A proline sits in a loop of our target, with an isoleucine on one side of it and an aspartate on the other. Its ring stiffens the backbone and offers a small nonpolar surface in a largely polar stretch. The target is a bacterial DUF4258 domain-containing protein, and the binder facing this loop is a nanobody. Every structure and every outcome I describe is a prediction, with no affinity measurement behind it.

Here is the target: MEHFYRDVPGLGNVAVSRHAQEQMQKGDISESLFQKVLLSPTGSDIPDGQDVIWREREGIRIVILIDPTPNRGAKLVKTVYRVQQQASAHR

And here is the starting nanobody: QVQLVESGGGVVQTGDSLMLSCTVSGHPVSRLNMGWFRQTPRKQREFVAAILTKDDKTIYGNSVKGRFTVSRDNAKNMVYLRMNSLKPEDTAVYFCAVDVNLGGSPEEENNYGYWGQGTQVTVSS

A model of the two together, with the target as the first chain:
Amino acid sequence: MEHFYRDVPGLGNVAVSRHAQEQMQKGDISESLFQKVLLSPTGSDIPDGQDVIWREREGIRIVILIDPTPNRGAKLVKTVYRVQQQASAHR
Amino acid sequence: QVQLVESGGGVVQTGDSLMLSCTVSGHPVSRLNMGWFRQTPRKQREFVAAILTKDDKTIYGNSVKGRFTVSRDNAKNMVYLRMNSLKPEDTAVYFCAVDVNLGGSPEEENNYGYWGQGTQVTVSS
């Protein structure tokens, strides 16, 4: 499974945490579905707090840690889960 | 997704106060940077006020500082704009919006990705 992506629309460099990879396995989220959502053009990103965005499409939510201050670090996919009814079911 | 509905607009007199409300659905307002903008038919949208998630920091446009107050009610999932000492120049359609560009200026309308339909405020002489 690819752990690092360059030139992600709206985000630049993005790393995928071990926790996110484990959650994809648990949720039966394929790498191809993850890539489809992560790399698609933005239009539905939702900020959550000061340093996280949600990128959501195709029934999954990718939770991405970003730095609100401009810097050179990669953003981090903290977790990924299915957002069927009752999205709060993720831990 | 996130949806926003403004309410509380109306016709008032110079010097009156008015409170606008923004009902937010689809995401907790406590987790969003929220802004208020206003528009007349002849001008670009003007930044009015913002309330940020960090420490509920508030930011105001120069034309409204000291007269307007932005706040939120997390339990009701609402954002408010209290407008005091209204002037004819405050006549506009008022919009609430969600900032989707973390780290960008909260005053820049192009950083906002979710918008309400607007509510009209008319201030008579």

Residues are numbered sequentially along each chain, not by an antibody scheme, and our proline is Pro47. At the start, the nanobody's CDR3 rests Val100 and Leu102 against it, with Leu102 also reaching target Asp51 and Ile66. Next door, target Ile46 meets binder Val2, His27 and Tyr114. Arg31 in CDR1 forms a salt bridge with target Asp48, and Lys54 in CDR2 lies against target Gln50. We compare each mutant with its parent, meaning the best design so far.

We begin in CDR3 with tyrosine 114 to histidine, which gives a poorer predicted binder. The tyrosine leans on target Ile46 and hydrogen-bonds to the backbone of Asp45. Histidine can hydrogen-bond too, but its smaller, more polar ring may cover less of the target. That is an inference, because the mutant cannot be placed on the target with confidence. We keep the tyrosine.

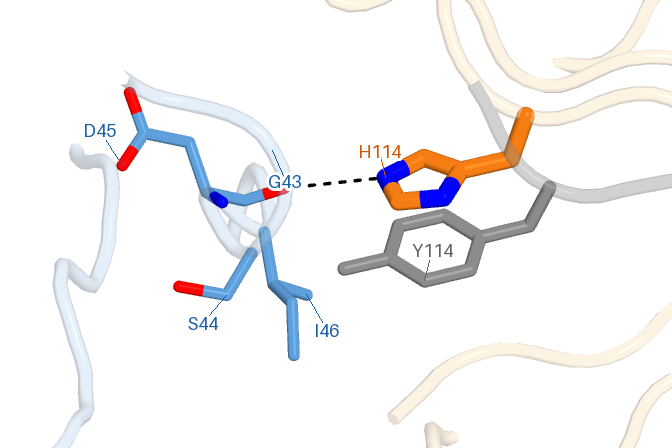
Tyrosine 114 to histidine, with the old side chain in gray, the new one in orange, and target Gly43, Ser44, Asp45 and Ile46 in blue. These views use one predicted model apiece and draw its polar contacts as dashes; the discussion ignores those that don't recur across predictions.

Now take leucine 32 to tyrosine in CDR1, together with aspartate 99 to tyrosine in CDR3. This mutant is a far poorer predicted binder. In the parent, both residues just graze target Pro47, and Leu32 also brushes Ile46. Large rings might fill that space, but here no reliable complex emerges. Crowding is one possibility, though we cannot assign it to either mutation.

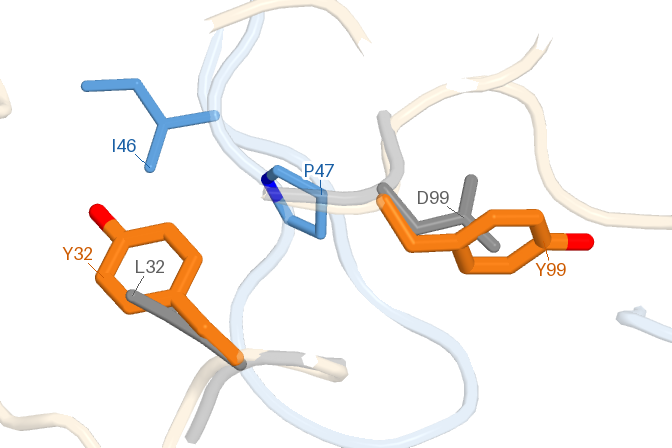
Leucine 32 to tyrosine and aspartate 99 to tyrosine, beside target Ile46 and Pro47.

Combining leucine 32 to arginine, aspartate 99 to tyrosine and asparagine 101 to arginine also makes a much poorer predicted binder. The parent's Asn101 has no lasting contact with the target, and the other two positions touch it only lightly, so there is little direct contact to lose. Yet the mutant has no dependable placement. Perhaps the added bulk and charge sit badly near the nonpolar Ile46 and Pro47 of the target.

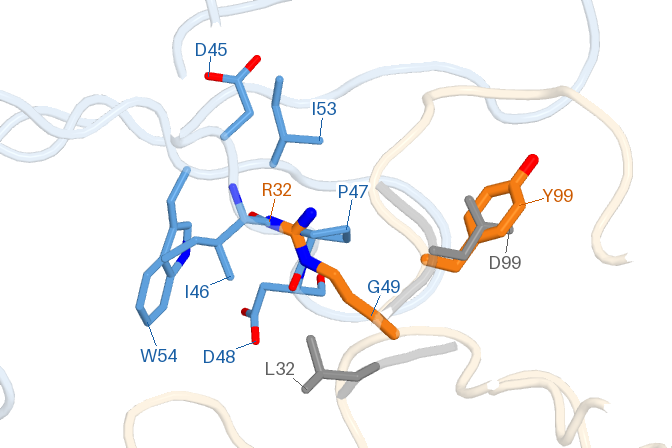
Leucine 32 to arginine and aspartate 99 to tyrosine, with target Asp45 through Gly49, Ile53 and Trp54.

What about leucine 32 to phenylalanine alone? It is a far poorer predicted binder. Chemically, the swap is reasonable: leucine only skims target Ile46 and Pro47, and aromatic rings often stack well on proline. But the modelled complex becomes uncertain, and the contacts do not tell us why. In this parent, a change at position 32 is enough to cause a large loss.

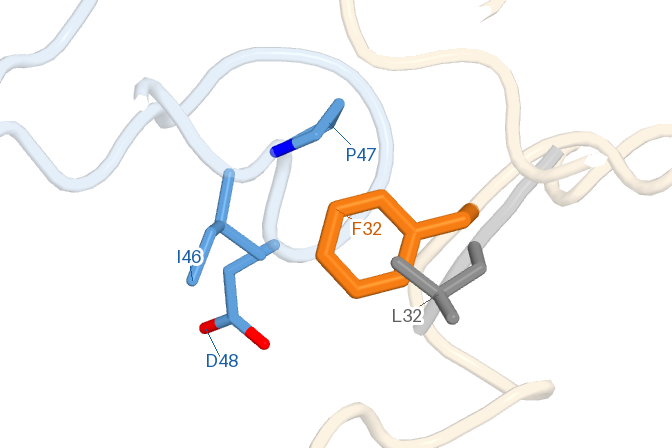
Leucine 32 to phenylalanine, near target Ile46, Pro47 and Asp48.

Next is aspartate 99 to leucine, and we get a better predicted binder. The leucine grazes target Pro47 just as the aspartate does, so its own contact explains little. What changes is that its neighbor, binder Val98, now settles against the proline. A plausible reading is that removing a charge beside this nonpolar patch lets the base of CDR3 sit more snugly. This mutant becomes the parent.

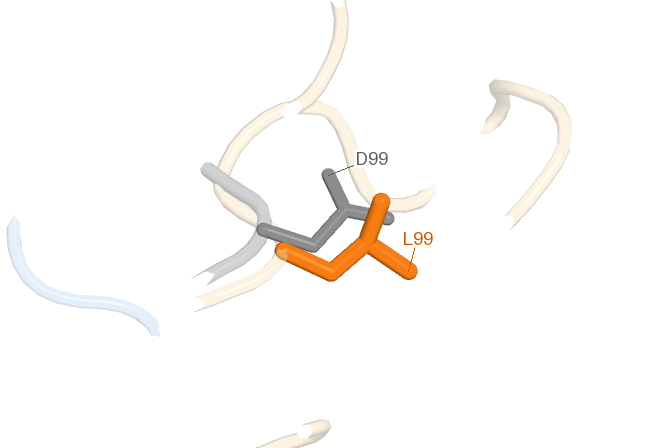
Aspartate 99 to leucine, with no target residue close enough to be drawn.

On this new parent, tyrosine 114 to histidine again yields a poorer predicted binder. Here the tyrosine rests on target Ser44 and hydrogen-bonds to the backbone of both Ser44 and Asp45. Histidine keeps the packing and the bond to Asp45, but gives up the bond to Ser44. Meanwhile binder Leu102 trades target Asp51 for Ile53. The missing hydrogen bond may contribute to the loss in this setting, and the parent stays as it is.

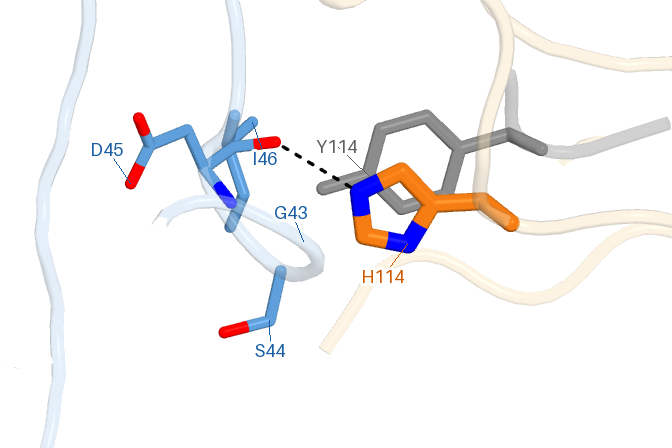
Tyrosine 114 to histidine, alongside target Gly43 through Ile46.

With histidine 27 to phenylalanine and leucine 99 to tyrosine, we have a much poorer predicted binder. Consider what His27 does from CDR1. It fits against target Ile46, Asp48 and Trp54, and hydrogen-bonds to Asp48 and to the backbone of Pro47. Phenylalanine supplies a ring without the nitrogens that make those bonds. That could explain why no convincing complex forms, but the mutant also gives up the helpful Leu99, so the causes are entangled.

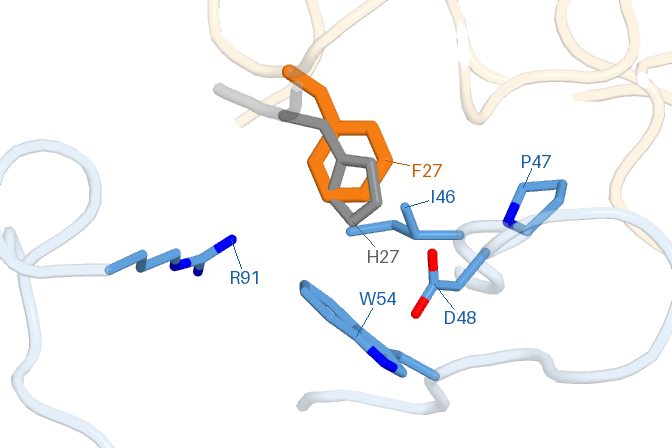
Histidine 27 to phenylalanine, among target Ile46, Pro47, Asp48, Trp54 and Arg91.

The next mutant carries arginine 31 to aspartate, leucine 32 to methionine and valine 100 to alanine. It is a far poorer predicted binder, with no trustworthy position on the target. In the parent, Arg31 pairs with target Asp48, while Leu32 and Val100 both press on Pro47. Aspartate would put like charges together, and alanine would cover less of the proline. Either could hurt, and the methionine may contribute too.

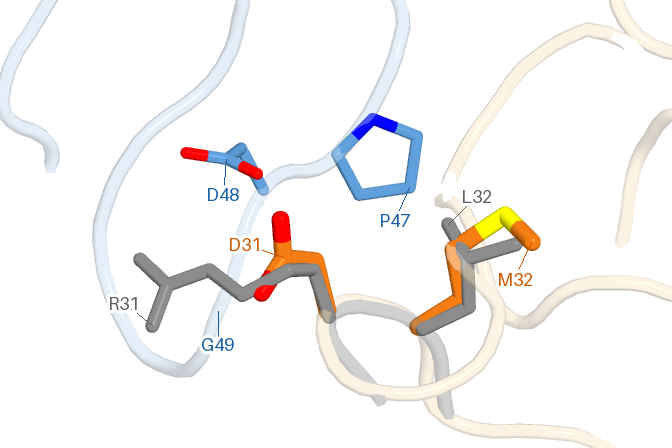
Arginine 31 to aspartate and leucine 32 to methionine, with target Pro47, Asp48 and Gly49.

Arginine 31 to tyrosine, on its own, produces a much poorer predicted binder. Besides making its salt bridge, the arginine lies along target Asp48, and its backbone hydrogen-bonds to the backbone of Gly49. With tyrosine, the arrangement of the two proteins is left in doubt. A rigid, neutral ring is probably a poor substitute for a flexible, positive side chain beside an acidic residue.

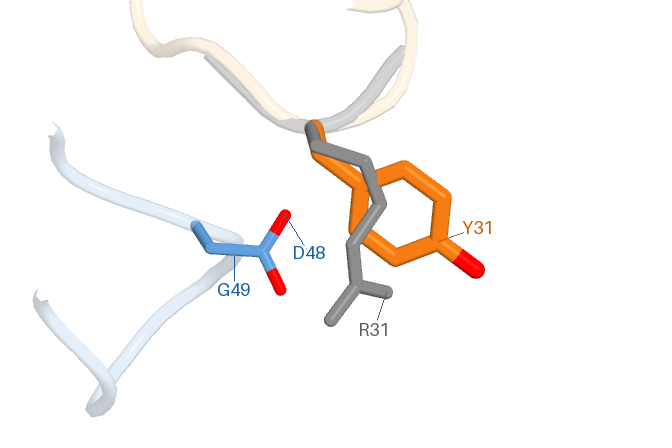
Arginine 31 to tyrosine, next to target Asp48 and Gly49.

Now we pair serine 30 to glycine in CDR1 with glutamate 107 to aspartate in CDR3. As a predicted binder, this mutant is about the same as its parent. Neither position makes a persistent contact with the target, before or after, which fits the lack of effect. Neither mutation is carried forward.

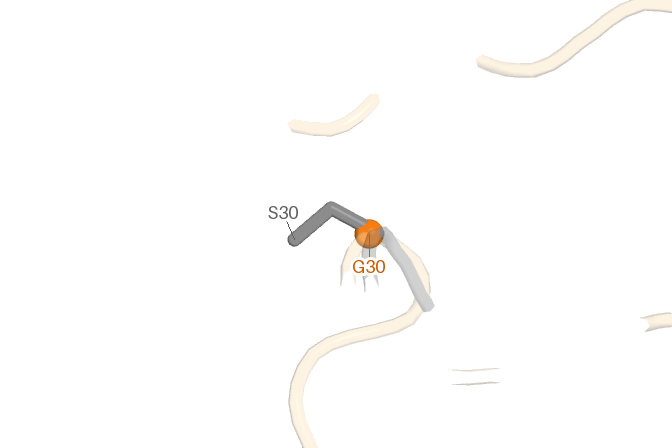
Serine 30 to glycine, with no target residue near enough to appear.

Move one residue along, to arginine 31 to glycine, and the result is a far poorer predicted binder with no well-defined complex. In principle, glycine can still make the backbone hydrogen bond to target Gly49. But it has no side chain to lay against Asp48, carries no charge, and may loosen CDR1. So the backbone alone seems insufficient at this position.

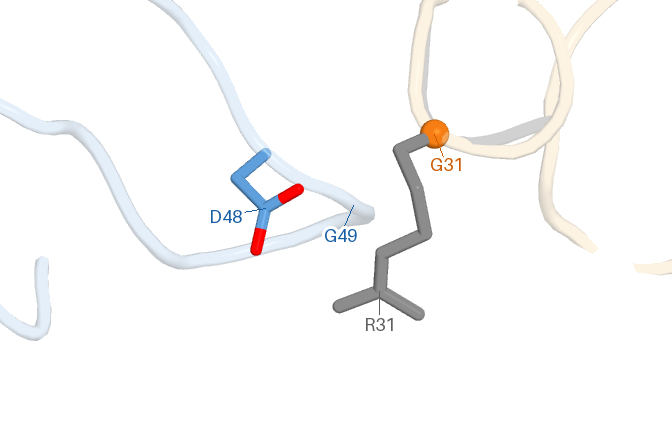
Arginine 31 to glycine, facing target Asp48 and Gly49.

Over in CDR2, threonine 53 to asparagine comes with lysine 54 to glutamine, and together they make a much poorer predicted binder. The parent's Thr53 only brushes target Gly49 and Gln50, while Lys54 rests against Gln50. These look like mild polar swaps, yet the mutant cannot be positioned reliably. Losing a positive charge near an acidic loop may matter, but the contacts do not account for so large a drop.

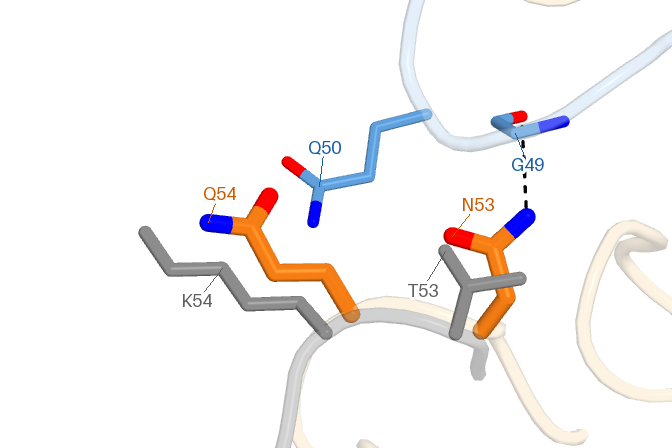
Threonine 53 to asparagine and lysine 54 to glutamine, by target Gly49 and Gln50.

Then we have leucine 32 to phenylalanine, valine 100 to threonine and glycine 103 to leucine. This combination is a better predicted binder. Where Leu32 lies against target Pro47, Phe32 covers both Ile46 and Pro47. Thr100, similar in shape to valine, keeps its contact with the proline. Gly103 hardly reaches target Pro68, whereas Leu103 sits against both Ile66 and Pro68. Binder Thr53 also closes in on target Gly49.

Broader nonpolar contact is a likely reason for the gain, though no single mutation can take the credit. Remember that Phe32 alone is very damaging in the starting design. Here it has Leu99 and two other new residues for company, so its effect apparently depends on its surroundings. All three mutations pass into the new parent.

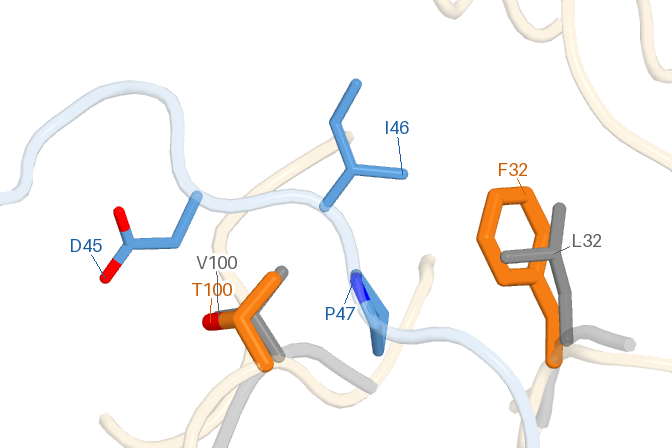
Leucine 32 to phenylalanine and valine 100 to threonine, with target Asp45, Ile46 and Pro47.

Leucine 103 to glutamine leaves us with neither a better nor a poorer predicted binder. Glutamine stays against target Ile66, loses the contact with Pro68, and adds a hydrogen bond to the backbone of Asp67. It looks like a roughly even trade of nonpolar packing for a polar interaction. The parent keeps its leucine.

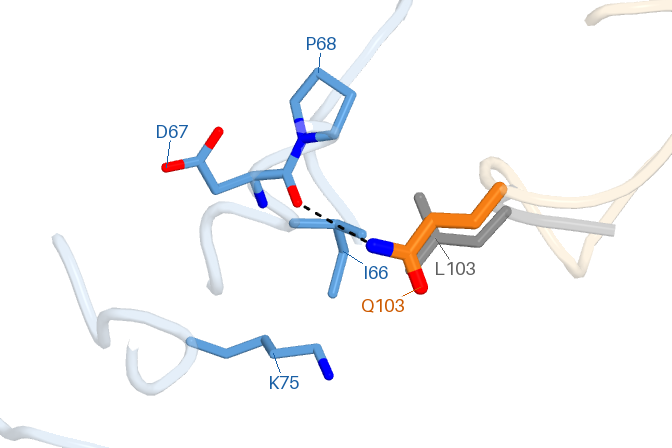
Leucine 103 to glutamine, near target Ile66, Asp67, Pro68 and Lys75.

When lysine 54 to tyrosine joins threonine 100 to alanine and leucine 102 to alanine, the mutant is a far poorer predicted binder. In the parent, Lys54 meets target Gln50, Thr100 and Leu102 meet Pro47, and Leu102 also touches Asp51. The mutant offers no credible complex to inspect. The alanines plausibly strip away packing around the proline, although we cannot separate that from the change in CDR2.

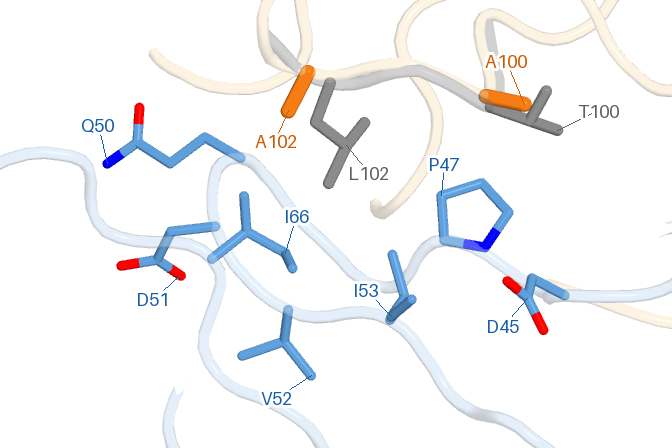
Leucine 102 to alanine and threonine 100 to alanine, with target residues including Asp45, Pro47, Asp51, Ile53 and Ile66.

Within CDR3, leucine 102 to valine, leucine 103 to glutamate and tyrosine 114 to leucine add up to a much poorer predicted binder, again of uncertain placement. Valine has less reach toward target Pro47 and Asp51. Glutamate brings a negative charge to the contact with target Ile66 and Pro68, close to Asp67. And a leucine side chain cannot replace the tyrosine's hydrogen bonds to the backbone of target Ser44 and Asp45. Any of these might be costly.

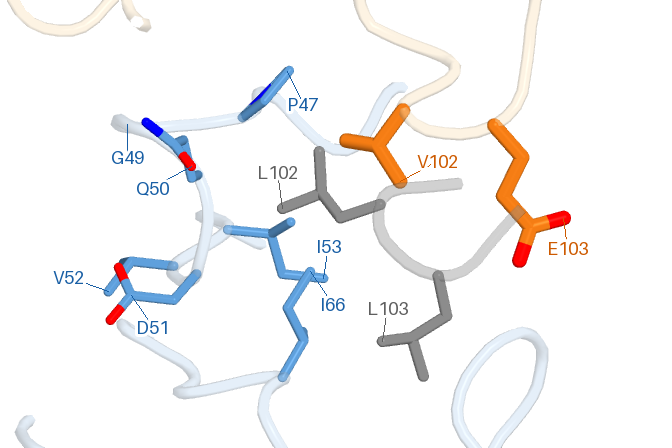
Leucine 102 to valine and leucine 103 to glutamate, with target residues including Pro47, Asp51, Ile53 and Ile66.

Now consider arginine 31 to lysine with tyrosine 114 to histidine. The pair gives a better predicted binder. Lys31 keeps the packing on target Asp48 and the backbone bond to Gly49, and adds packing on Gly49, but it does not retain the salt bridge. His114 rests on target Ser44 instead of Asp45, keeping the backbone bond to Asp45 and losing the one to Ser44.

Other contacts shift as well. Binder Thr100 leaves Pro47 to lie against target Gly43 and Asp45 and hydrogen-bond to the backbone of Thr42. Binder His27 no longer packs against Asp48, nor binder Thr53 against Gly49. Since His114 alone is a setback in earlier parents, the gain may come from this reseating along the loop, and we cannot credit either mutation separately. Both are carried forward.

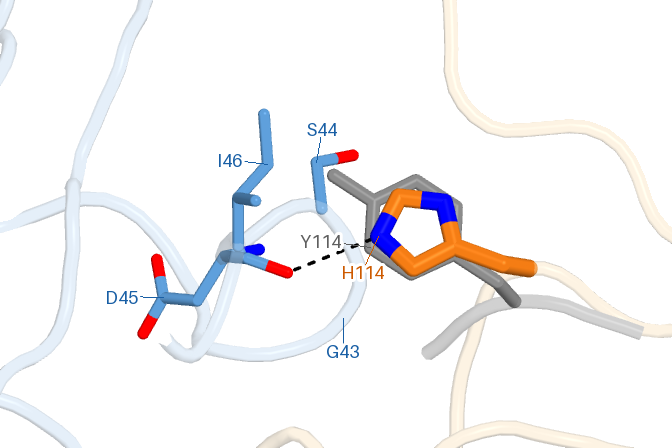
Tyrosine 114 to histidine, beside target Gly43, Ser44, Asp45 and Ile46.

Histidine 27 to asparagine with asparagine 101 to histidine makes a far poorer predicted binder. The parent's His27 still lies against target Ile46 and Trp54 and hydrogen-bonds to Asp48 and the Pro47 backbone, while Asn101 now touches target Thr42. No secure arrangement is found for the mutant. Asparagine at 27 keeps polar groups but lacks the ring, and histidine at 101 may be too bulky. Either explanation remains open.

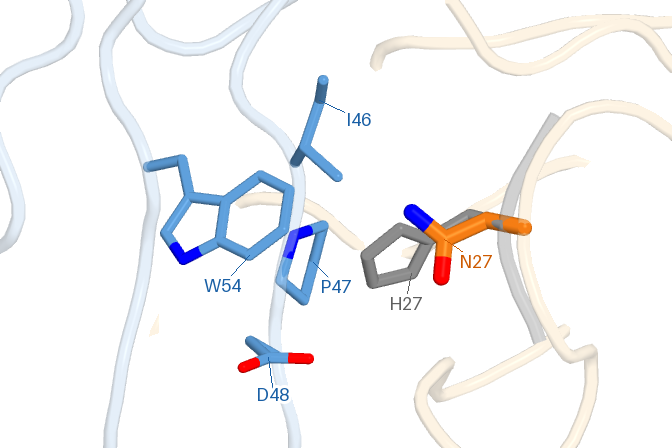
Histidine 27 to asparagine, among target Ile46, Pro47, Asp48 and Trp54.

So the best design overall is the parent carrying Lys31, Phe32, Leu99, Thr100, Leu103 and His114. It is a far better predicted binder than the starting nanobody, and its interface is modelled with confidence.

Here is its sequence: QVQLVESGGGVVQTGDSLMLSCTVSGHPVSKFNMGWFRQTPRKQREFVAAILTKDDKTIYGNSVKGRFTVSRDNAKNMVYLRMNSLKPEDTAVYFCAVLTNLLGSPEEENNYGHWGQGTQVTVSS

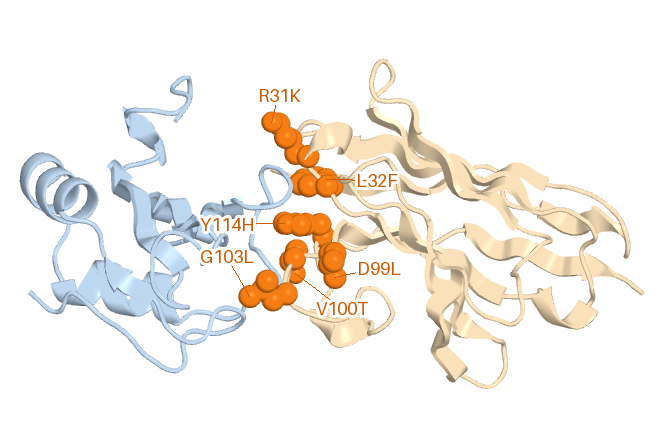
The whole final complex, with the target in pale blue, the binder in pale orange, and the side chains that differ from the start as orange spheres.

What, then, does this target want from a binder? The predictions favor nonpolar cover for its Ile46 and Pro47, supplied here by binder Val2, Phe32, Val98 and Leu102, with leucine preferred to aspartate at nearby position 99. Leu102 extends that cover to target Ile53 and Ile66, and either leucine or glutamine at binder position 103 can meet Ile66.

Around that center, they favor polar partners for the target loop, especially its backbone. That means histidine at binder position 27, which both packs and hydrogen-bonds, and a long, positive side chain at 31 beside target Asp48. It also means threonine at 100 and a hydrogen-bonding ring at 114, where the choice between tyrosine and histidine depends on the rest of the design. Binder Lys54 remains against target Gln50 in every parent.

The predictions disfavor tyrosine or glycine at 31. They also disfavor combinations that replace His27 or Lys54, shorten Leu102, or put tyrosine at 99, although none of those changes is tested alone. And they favor judging positions 32 and 114 in context, because the same side chain can lower predicted binding in one parent and belong to an improvement in another.